Designing a nanobody against a PadR transcription regulator domain

The target is Transcription regulator PadR N-terminal domain-containing protein.

Target sequence: MTLNRKFFLGFIRIHILHKASQGEIYGVQMIKELENHGYEVSPGTMYPILHALEREGFLKSRKENVQGKIRKYYRITGKGQKILTESRKKVSELTREIMV

Starting nanobody, numbered sequentially along the chain: QVQLVESGGGSVQAGGSLRLSCAASGSISRFFAVGWFRQAPGKEREGVAALIIGIDLTYYANSVKGRFTVSLDNAKNTVYLQMNSLKPEDTALYYCAALDARGGTSSDGPLQIYWGQGTQVTVSA

Every structure and every change in binding described here is a computed prediction, not a measurement.

Is the binder's CDR3 swap G109T a predicted gain or loss for binding? Result: seemingly a wash. Neither version settles reliably on the target, so there are no contacts to interpret. The starting nanobody remains the best design so far.

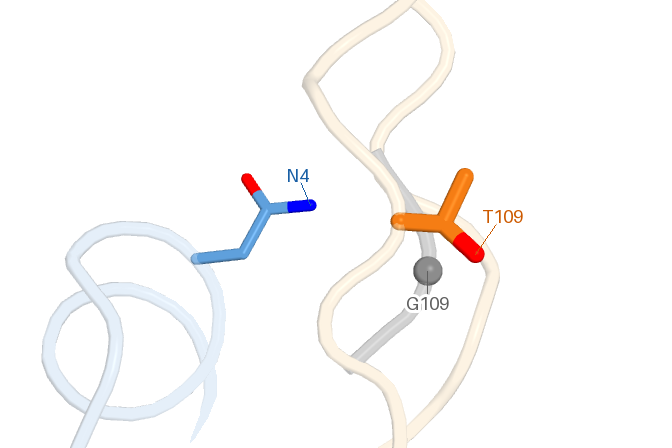
G109T near target N4, with the old side chain gray, the new one orange and target residues blue. Each close-up shows one of several predicted models, with close polar atoms joined by dashes; the text goes by what most predictions agree on, which may be fewer bonds.

Where do S29D in CDR1, I55D in CDR2 and G104L in CDR3 put the design: stronger binder, weaker binder or no change? Result: a weaker binder, by prediction. With two more negative charges and a leucine, it still has no dependable pose to explain the decline. The swaps are dropped.

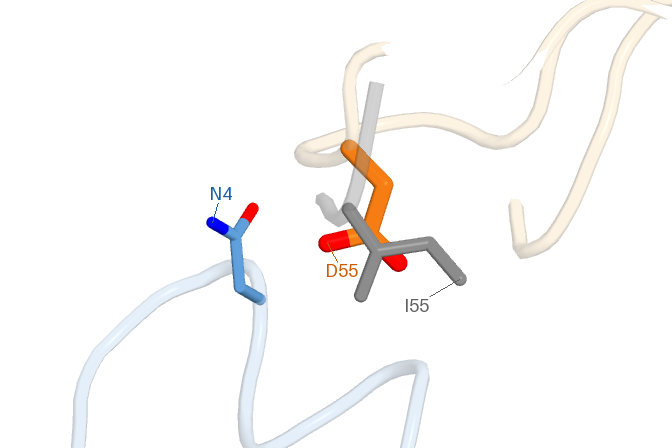
I55D near target N4, with the old binder laid onto the new pose.

Are L57V in CDR2 and T105Q, P110L and Q112F in CDR3 harmful or helpful to the modelled complex? Result: very helpful. A well-defined pose appears. Binder V57 rests against the target's helical R88, V91 and S92, F112 lies on target I98 and M99, and L110 grazes I98. Binder Q105 finds no lasting partner. Greasy side chains plausibly suit this largely nonpolar stretch, though no swap can be credited alone. All four are carried forward.

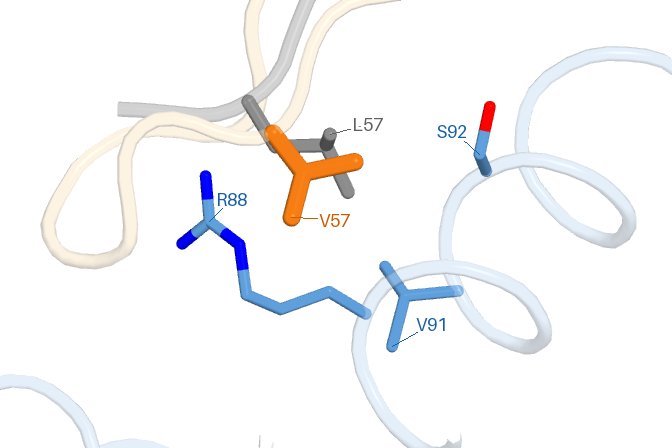
L57V with target R88, V91 and S92.

Would you call G104V in CDR3 a gain or a loss? Result: a predicted gain. The glycine had no stable contact, whereas valine nestles against target L3 and F7. Next door, binder Q105 now meets target F8 and Y39 and hydrogen-bonds to the backbone of E40. Valine probably both covers hydrophobic surface and steadies the loop. It joins the best design so far.

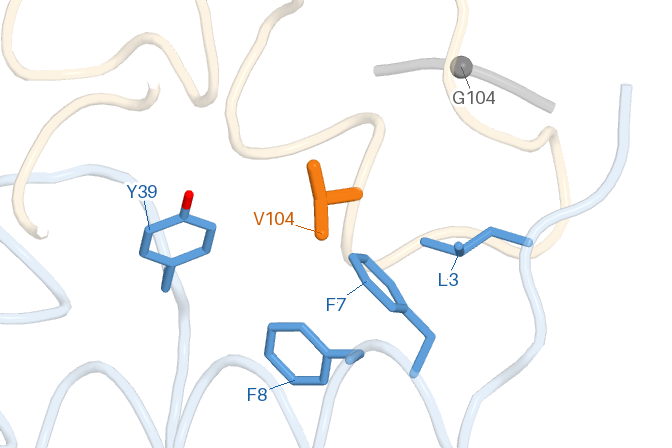
G104V with target L3, F7, F8 and Y39, the old binder laid onto the new pose.

How would you sort F32D in CDR1, G54Y in CDR2, and L99E and Q105H in CDR3: stronger, weaker or unchanged? Result: a much weaker predicted binder, with no reliable pose. Binder F32 had lain against target F7 and F11, while G54 skimmed target H15, H18 and H37. Binder L99 had brushed target I98, and Q105 had bonded to target E40. Burying acids beside nonpolar residues is a likely cost, but any of the four could be responsible. None is kept.

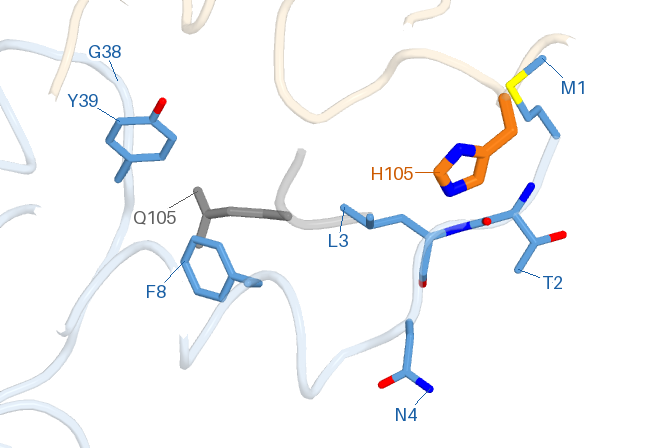
Q105H near target L3, F8, G38 and Y39, the variant laid onto the earlier design's pose.

Do A33L in CDR1, I52V in CDR2 and S107G in CDR3 harm or help? Result: they are predicted to help. Leucine reaches target T95, which alanine did not. Binder V52 keeps the isoleucine's contacts with target F11 and T95 and adds V91. G107 gives up a faint touch on target T2 and L3, and framework G47 loses a backbone hydrogen bond to target M99. A snugger nonpolar fit may outweigh those losses. All three swaps are adopted.

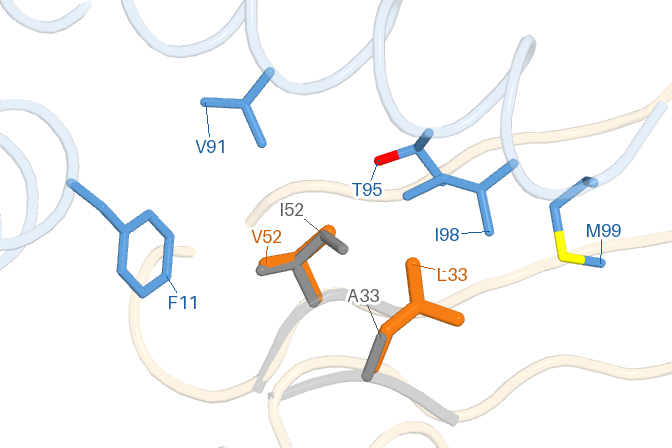
I52V and A33L with target F11, V91, T95, I98 and M99.

Is G54A in CDR2 a gain or a loss, in your view? Result: seemingly neither, as modelled. Alanine leans on target H15 and H37, replacing the glycine's backbone hydrogen bond to target H18. Binder D56 gains a backbone bond to target R88, while V52 leaves target T95. The trade appears even, and glycine stays.

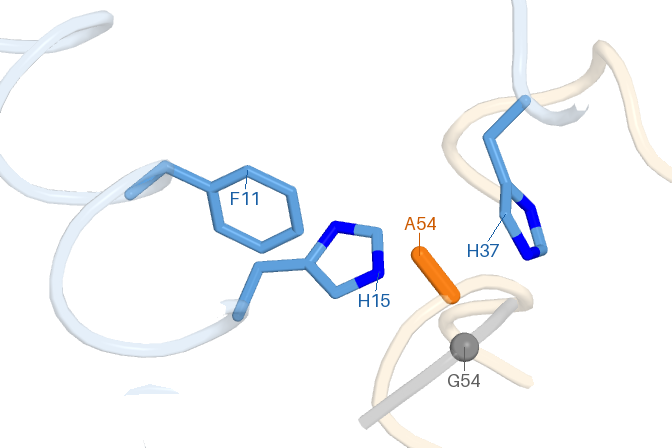
G54A with target F11, H15 and H37.

Which bin fits L33G in CDR1 with I53L, G54N and Y59H in CDR2: stronger, weaker or no change? Result: far weaker in the prediction, and the pose becomes uncertain. Glycine removes the side chain that met target T95, and histidine is smaller than the tyrosine that spanned target T95, R96 and M99. The other swaps alter the turn beside target H15, H18 and H37. Lost packing is a plausible cause, and the set is discarded.

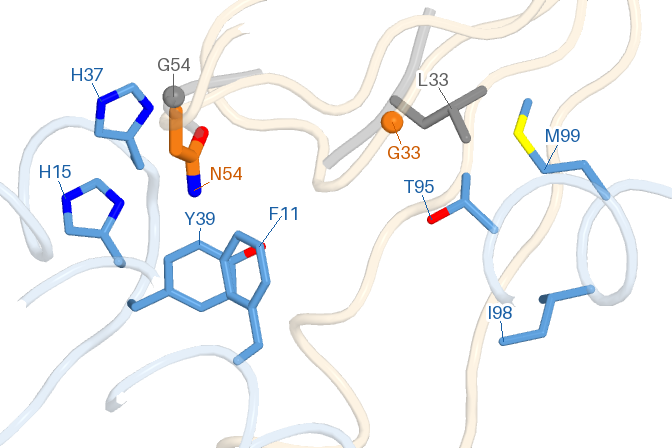
G54N and L33G near target F11, H15, H37 and T95.

Are V57I in CDR2 and R102F and G107R in CDR3 harmful or helpful? Result: very harmful to the computed complex. Binder I57 keeps the valine's partners, R107 stays clear of the target like the glycine, and F102 covers target F8, G38 and Y39, where arginine only skimmed G38. However, binder R30 and G54 lose hydrogen bonds to target E35 and H18, and I55 slips off target V91. The new packing may come at the expense of these contacts, and nothing is kept.

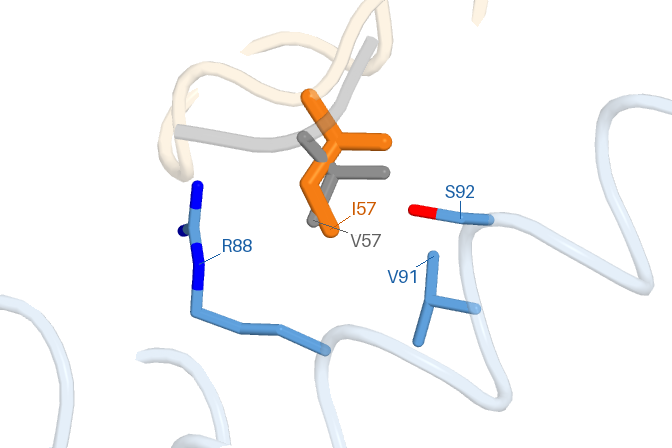
V57I with target R88, V91 and S92.

Do I53T in CDR2 and R102Q, V104L and G109N in CDR3 amount to a gain or a loss? Result: a large predicted loss. Binder T53 grazes target H15 and H37 as before, and Q102 loses the light touch on target G38. L104 adds target N4 to its F7 contact, and N109 hydrogen-bonds to N4. Meanwhile, binder T58 loses its backbone bond to target S92, and A101 leaves target Y39. Reaching N4 seems poor compensation, and the swaps are dropped.

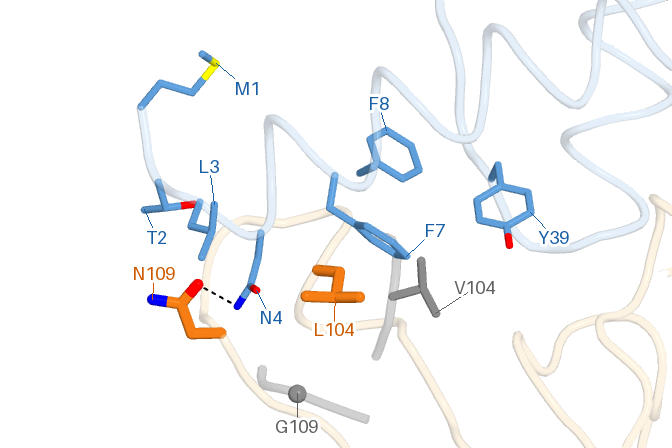
V104L and G109N near target L3, N4, F7 and F8.

Do I53R in CDR2 with R102Y and G107S in CDR3 make the binder stronger, weaker or no different? Result: much weaker, as computed. Binder R53 now bonds to the backbone of target H37, Y102 brushes target N4 instead of G38, and S107 remains unengaged. The pose shifts, adding contacts with target H18, R88 and M99 but breaking the hydrogen bonds from binder S29 and R30 to target E35, N36 and H37. That suggests CDR1's polar grip matters. The best design so far stands.

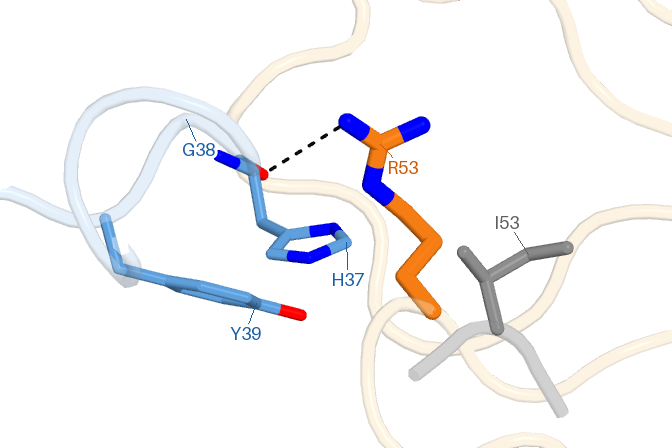
I53R with target H37, G38 and Y39.

Would F32S in CDR1 with R102T and V104I in CDR3 harm or help the complex? Result: a large predicted harm. Binder S32 still meets target F11 and adds Y39, I104 adds target F8 to F7, and T102 loses target G38. Binder R30, V52 and G54 lose contacts with target H37, T95 and H18, respectively. Serine probably covers F11 less well than an aromatic ring does. These swaps are set aside.

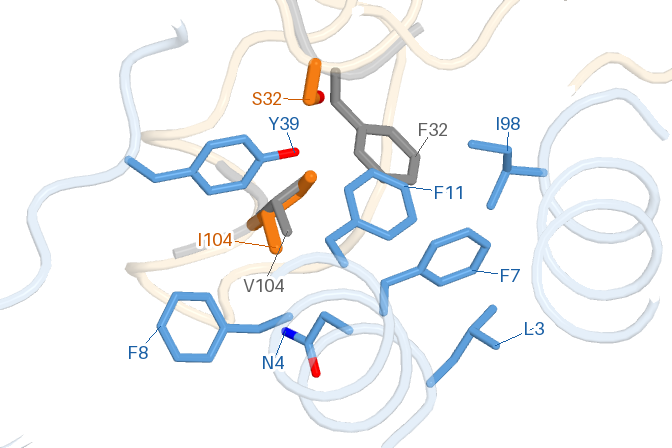
V104I and F32S near target F7, F8, F11 and Y39.

What of F32L and L33F in CDR1 with G109S in CDR3, a gain or a loss? Result: a modelled loss. Binder L32 leaves target F11 for F8 and Y39, while the larger F33 spans target F11, T95 and I98. S109, like the glycine, has no steady partner. Backbone bonds form with target R88 and M99, but the one to S92 goes, as do binder A101's contact with Y39 and Q105's with F8. Moving the ring along seems to unsettle the fit, and the set is dropped.

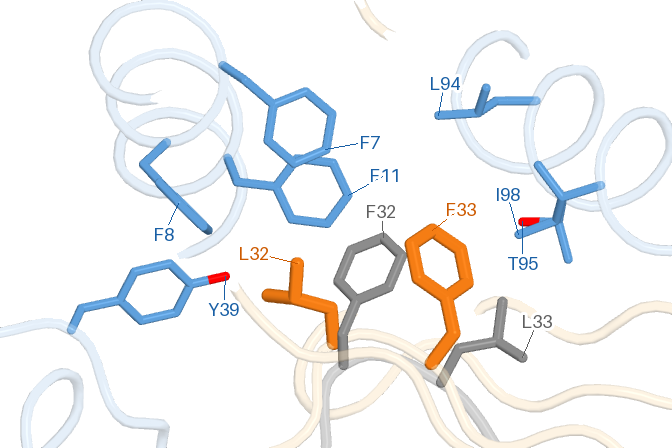
L33F and F32L near target F8, F11, Y39, T95 and I98.

Where would you place F32Y and L33I in CDR1 with Y59F in CDR2: stronger, weaker or unchanged? Result: weaker, by prediction. Binder F59 keeps the tyrosine's contacts with target T95, R96 and M99. Y32, however, trades target F11 for Y39, and I33 only skims target T95 and I98. Contacts appear at target N4, F7 and M99, while others at F8, H37 and Y39 fade. Looser CDR1 packing may explain the decline, and nothing is retained.

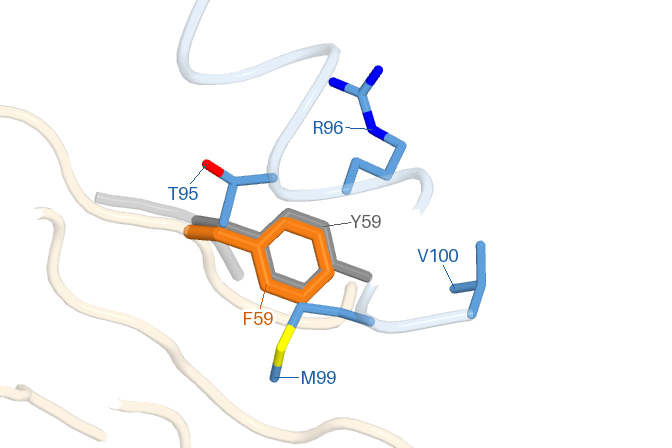
Y59F with target T95, R96, M99 and V100.

Are V52P and T58N in CDR2 with A101K in CDR3 harmful or helpful? Result: very harmful in the model, leaving no trustworthy pose. Binder V52 had touched target F11, V91 and T95, T58's backbone had bonded to target S92, and A101 had fitted against target G38 and Y39. Proline could distort CDR2, and lysine may be too long for the alanine's niche. All three are discarded.

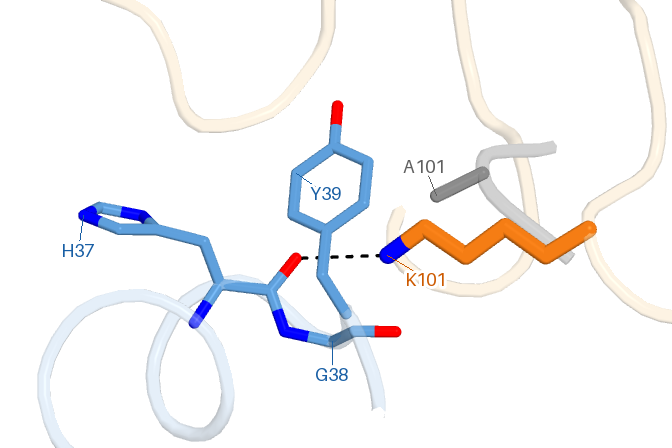
A101K with target H37, G38 and Y39.

Is G54A in CDR2, together with G103S and I113Q in CDR3, a gain or a loss? Result: a predicted gain. Alanine again exchanges the bond to target H18 for packing on H15 and H37. Binder L33 reaches target I98 and D56 bonds to target R88, while V52 and I55 release target T95 and I14. Since G54A alone was neutral, the other swaps probably contribute. Neither position holds the target before or after, so the contacts do not show how. All three are carried forward.

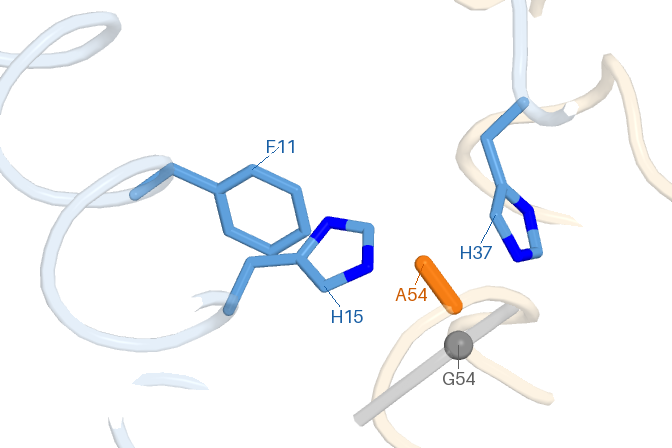
G54A with target F11, H15 and H37.

Which bin takes S29D, R30T and G35R in CDR1 with T58S in CDR2: stronger, weaker or no change? Result: a far weaker predicted binder. Binder D29 and T30 still touch target H37 but lose the backbone bonds to N36 and E35, and S58 loses target S92. Binder R35 bonds to the backbone of target M99, which the glycine only grazed, but framework F37 comes off M99 and L33 off target T95 and I98. The few contacts gained apparently cannot cover these losses, and the swaps are dropped.

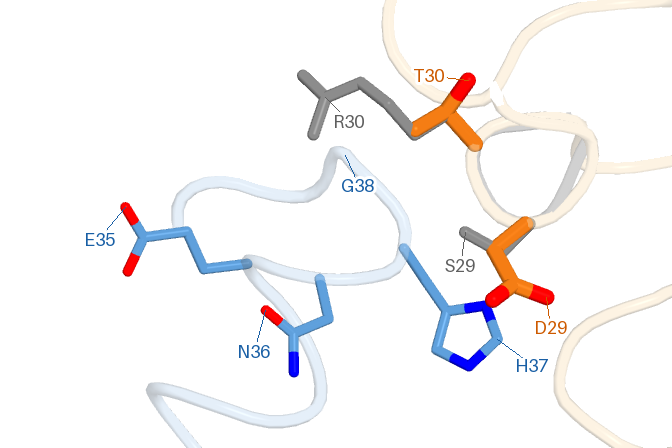
R30T and S29D with target E35, N36, H37 and G38.

The best design overall carries A33L, I52V, G54A, L57V, G103S, G104V, T105Q, S107G, P110L, Q112F and I113Q. It is predicted to bind far better than the start, with a well-defined interface.

Final sequence: QVQLVESGGGSVQAGGSLRLSCAASGSISRFFLVGWFRQAPGKEREGVAALVIAIDVTYYANSVKGRFTVSLDNAKNTVYLQMNSLKPEDTALYYCAALDARSVQSGDGLLFQYWGQGTQVTVSA

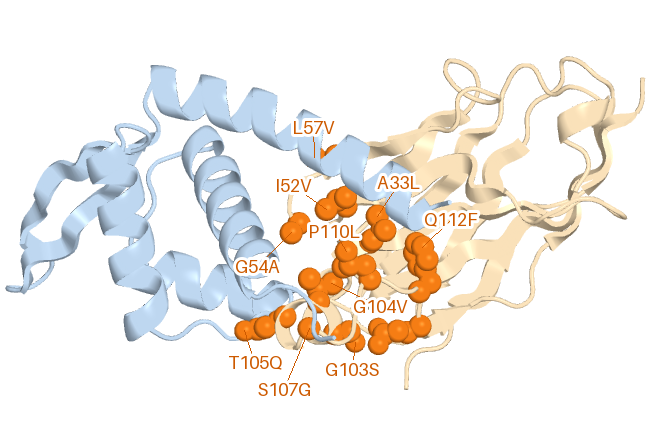
The final complex, target pale blue and binder pale orange, with side chains that differ from the start as orange spheres.

The predictions favor nonpolar cover for the target's helices. Binder F32, V52 and I55 gather on target F11, and V57 lies along target R88, V91 and S92. Binder L33, Y59, L110 and F112 cover the stretch from target T95 to M99. Valine at binder position 104, against target F7, has the clearest support, being the only gain isolated in a single step.

Around this core, they favor small residues at binder positions 54 and 101, and hydrogen bonds from binder S29, R30 and Q105 to the target backbone at E35, N36 and E40. The backbones of binder I55, D56 and T58 add bonds to target R88 and S92.

They disfavor variants that replace binder F32 or R102, strip the side chain from position 33, or put proline at 52, although each was tested only alongside other swaps. They also warn against adding a local contact when established ones are lost elsewhere.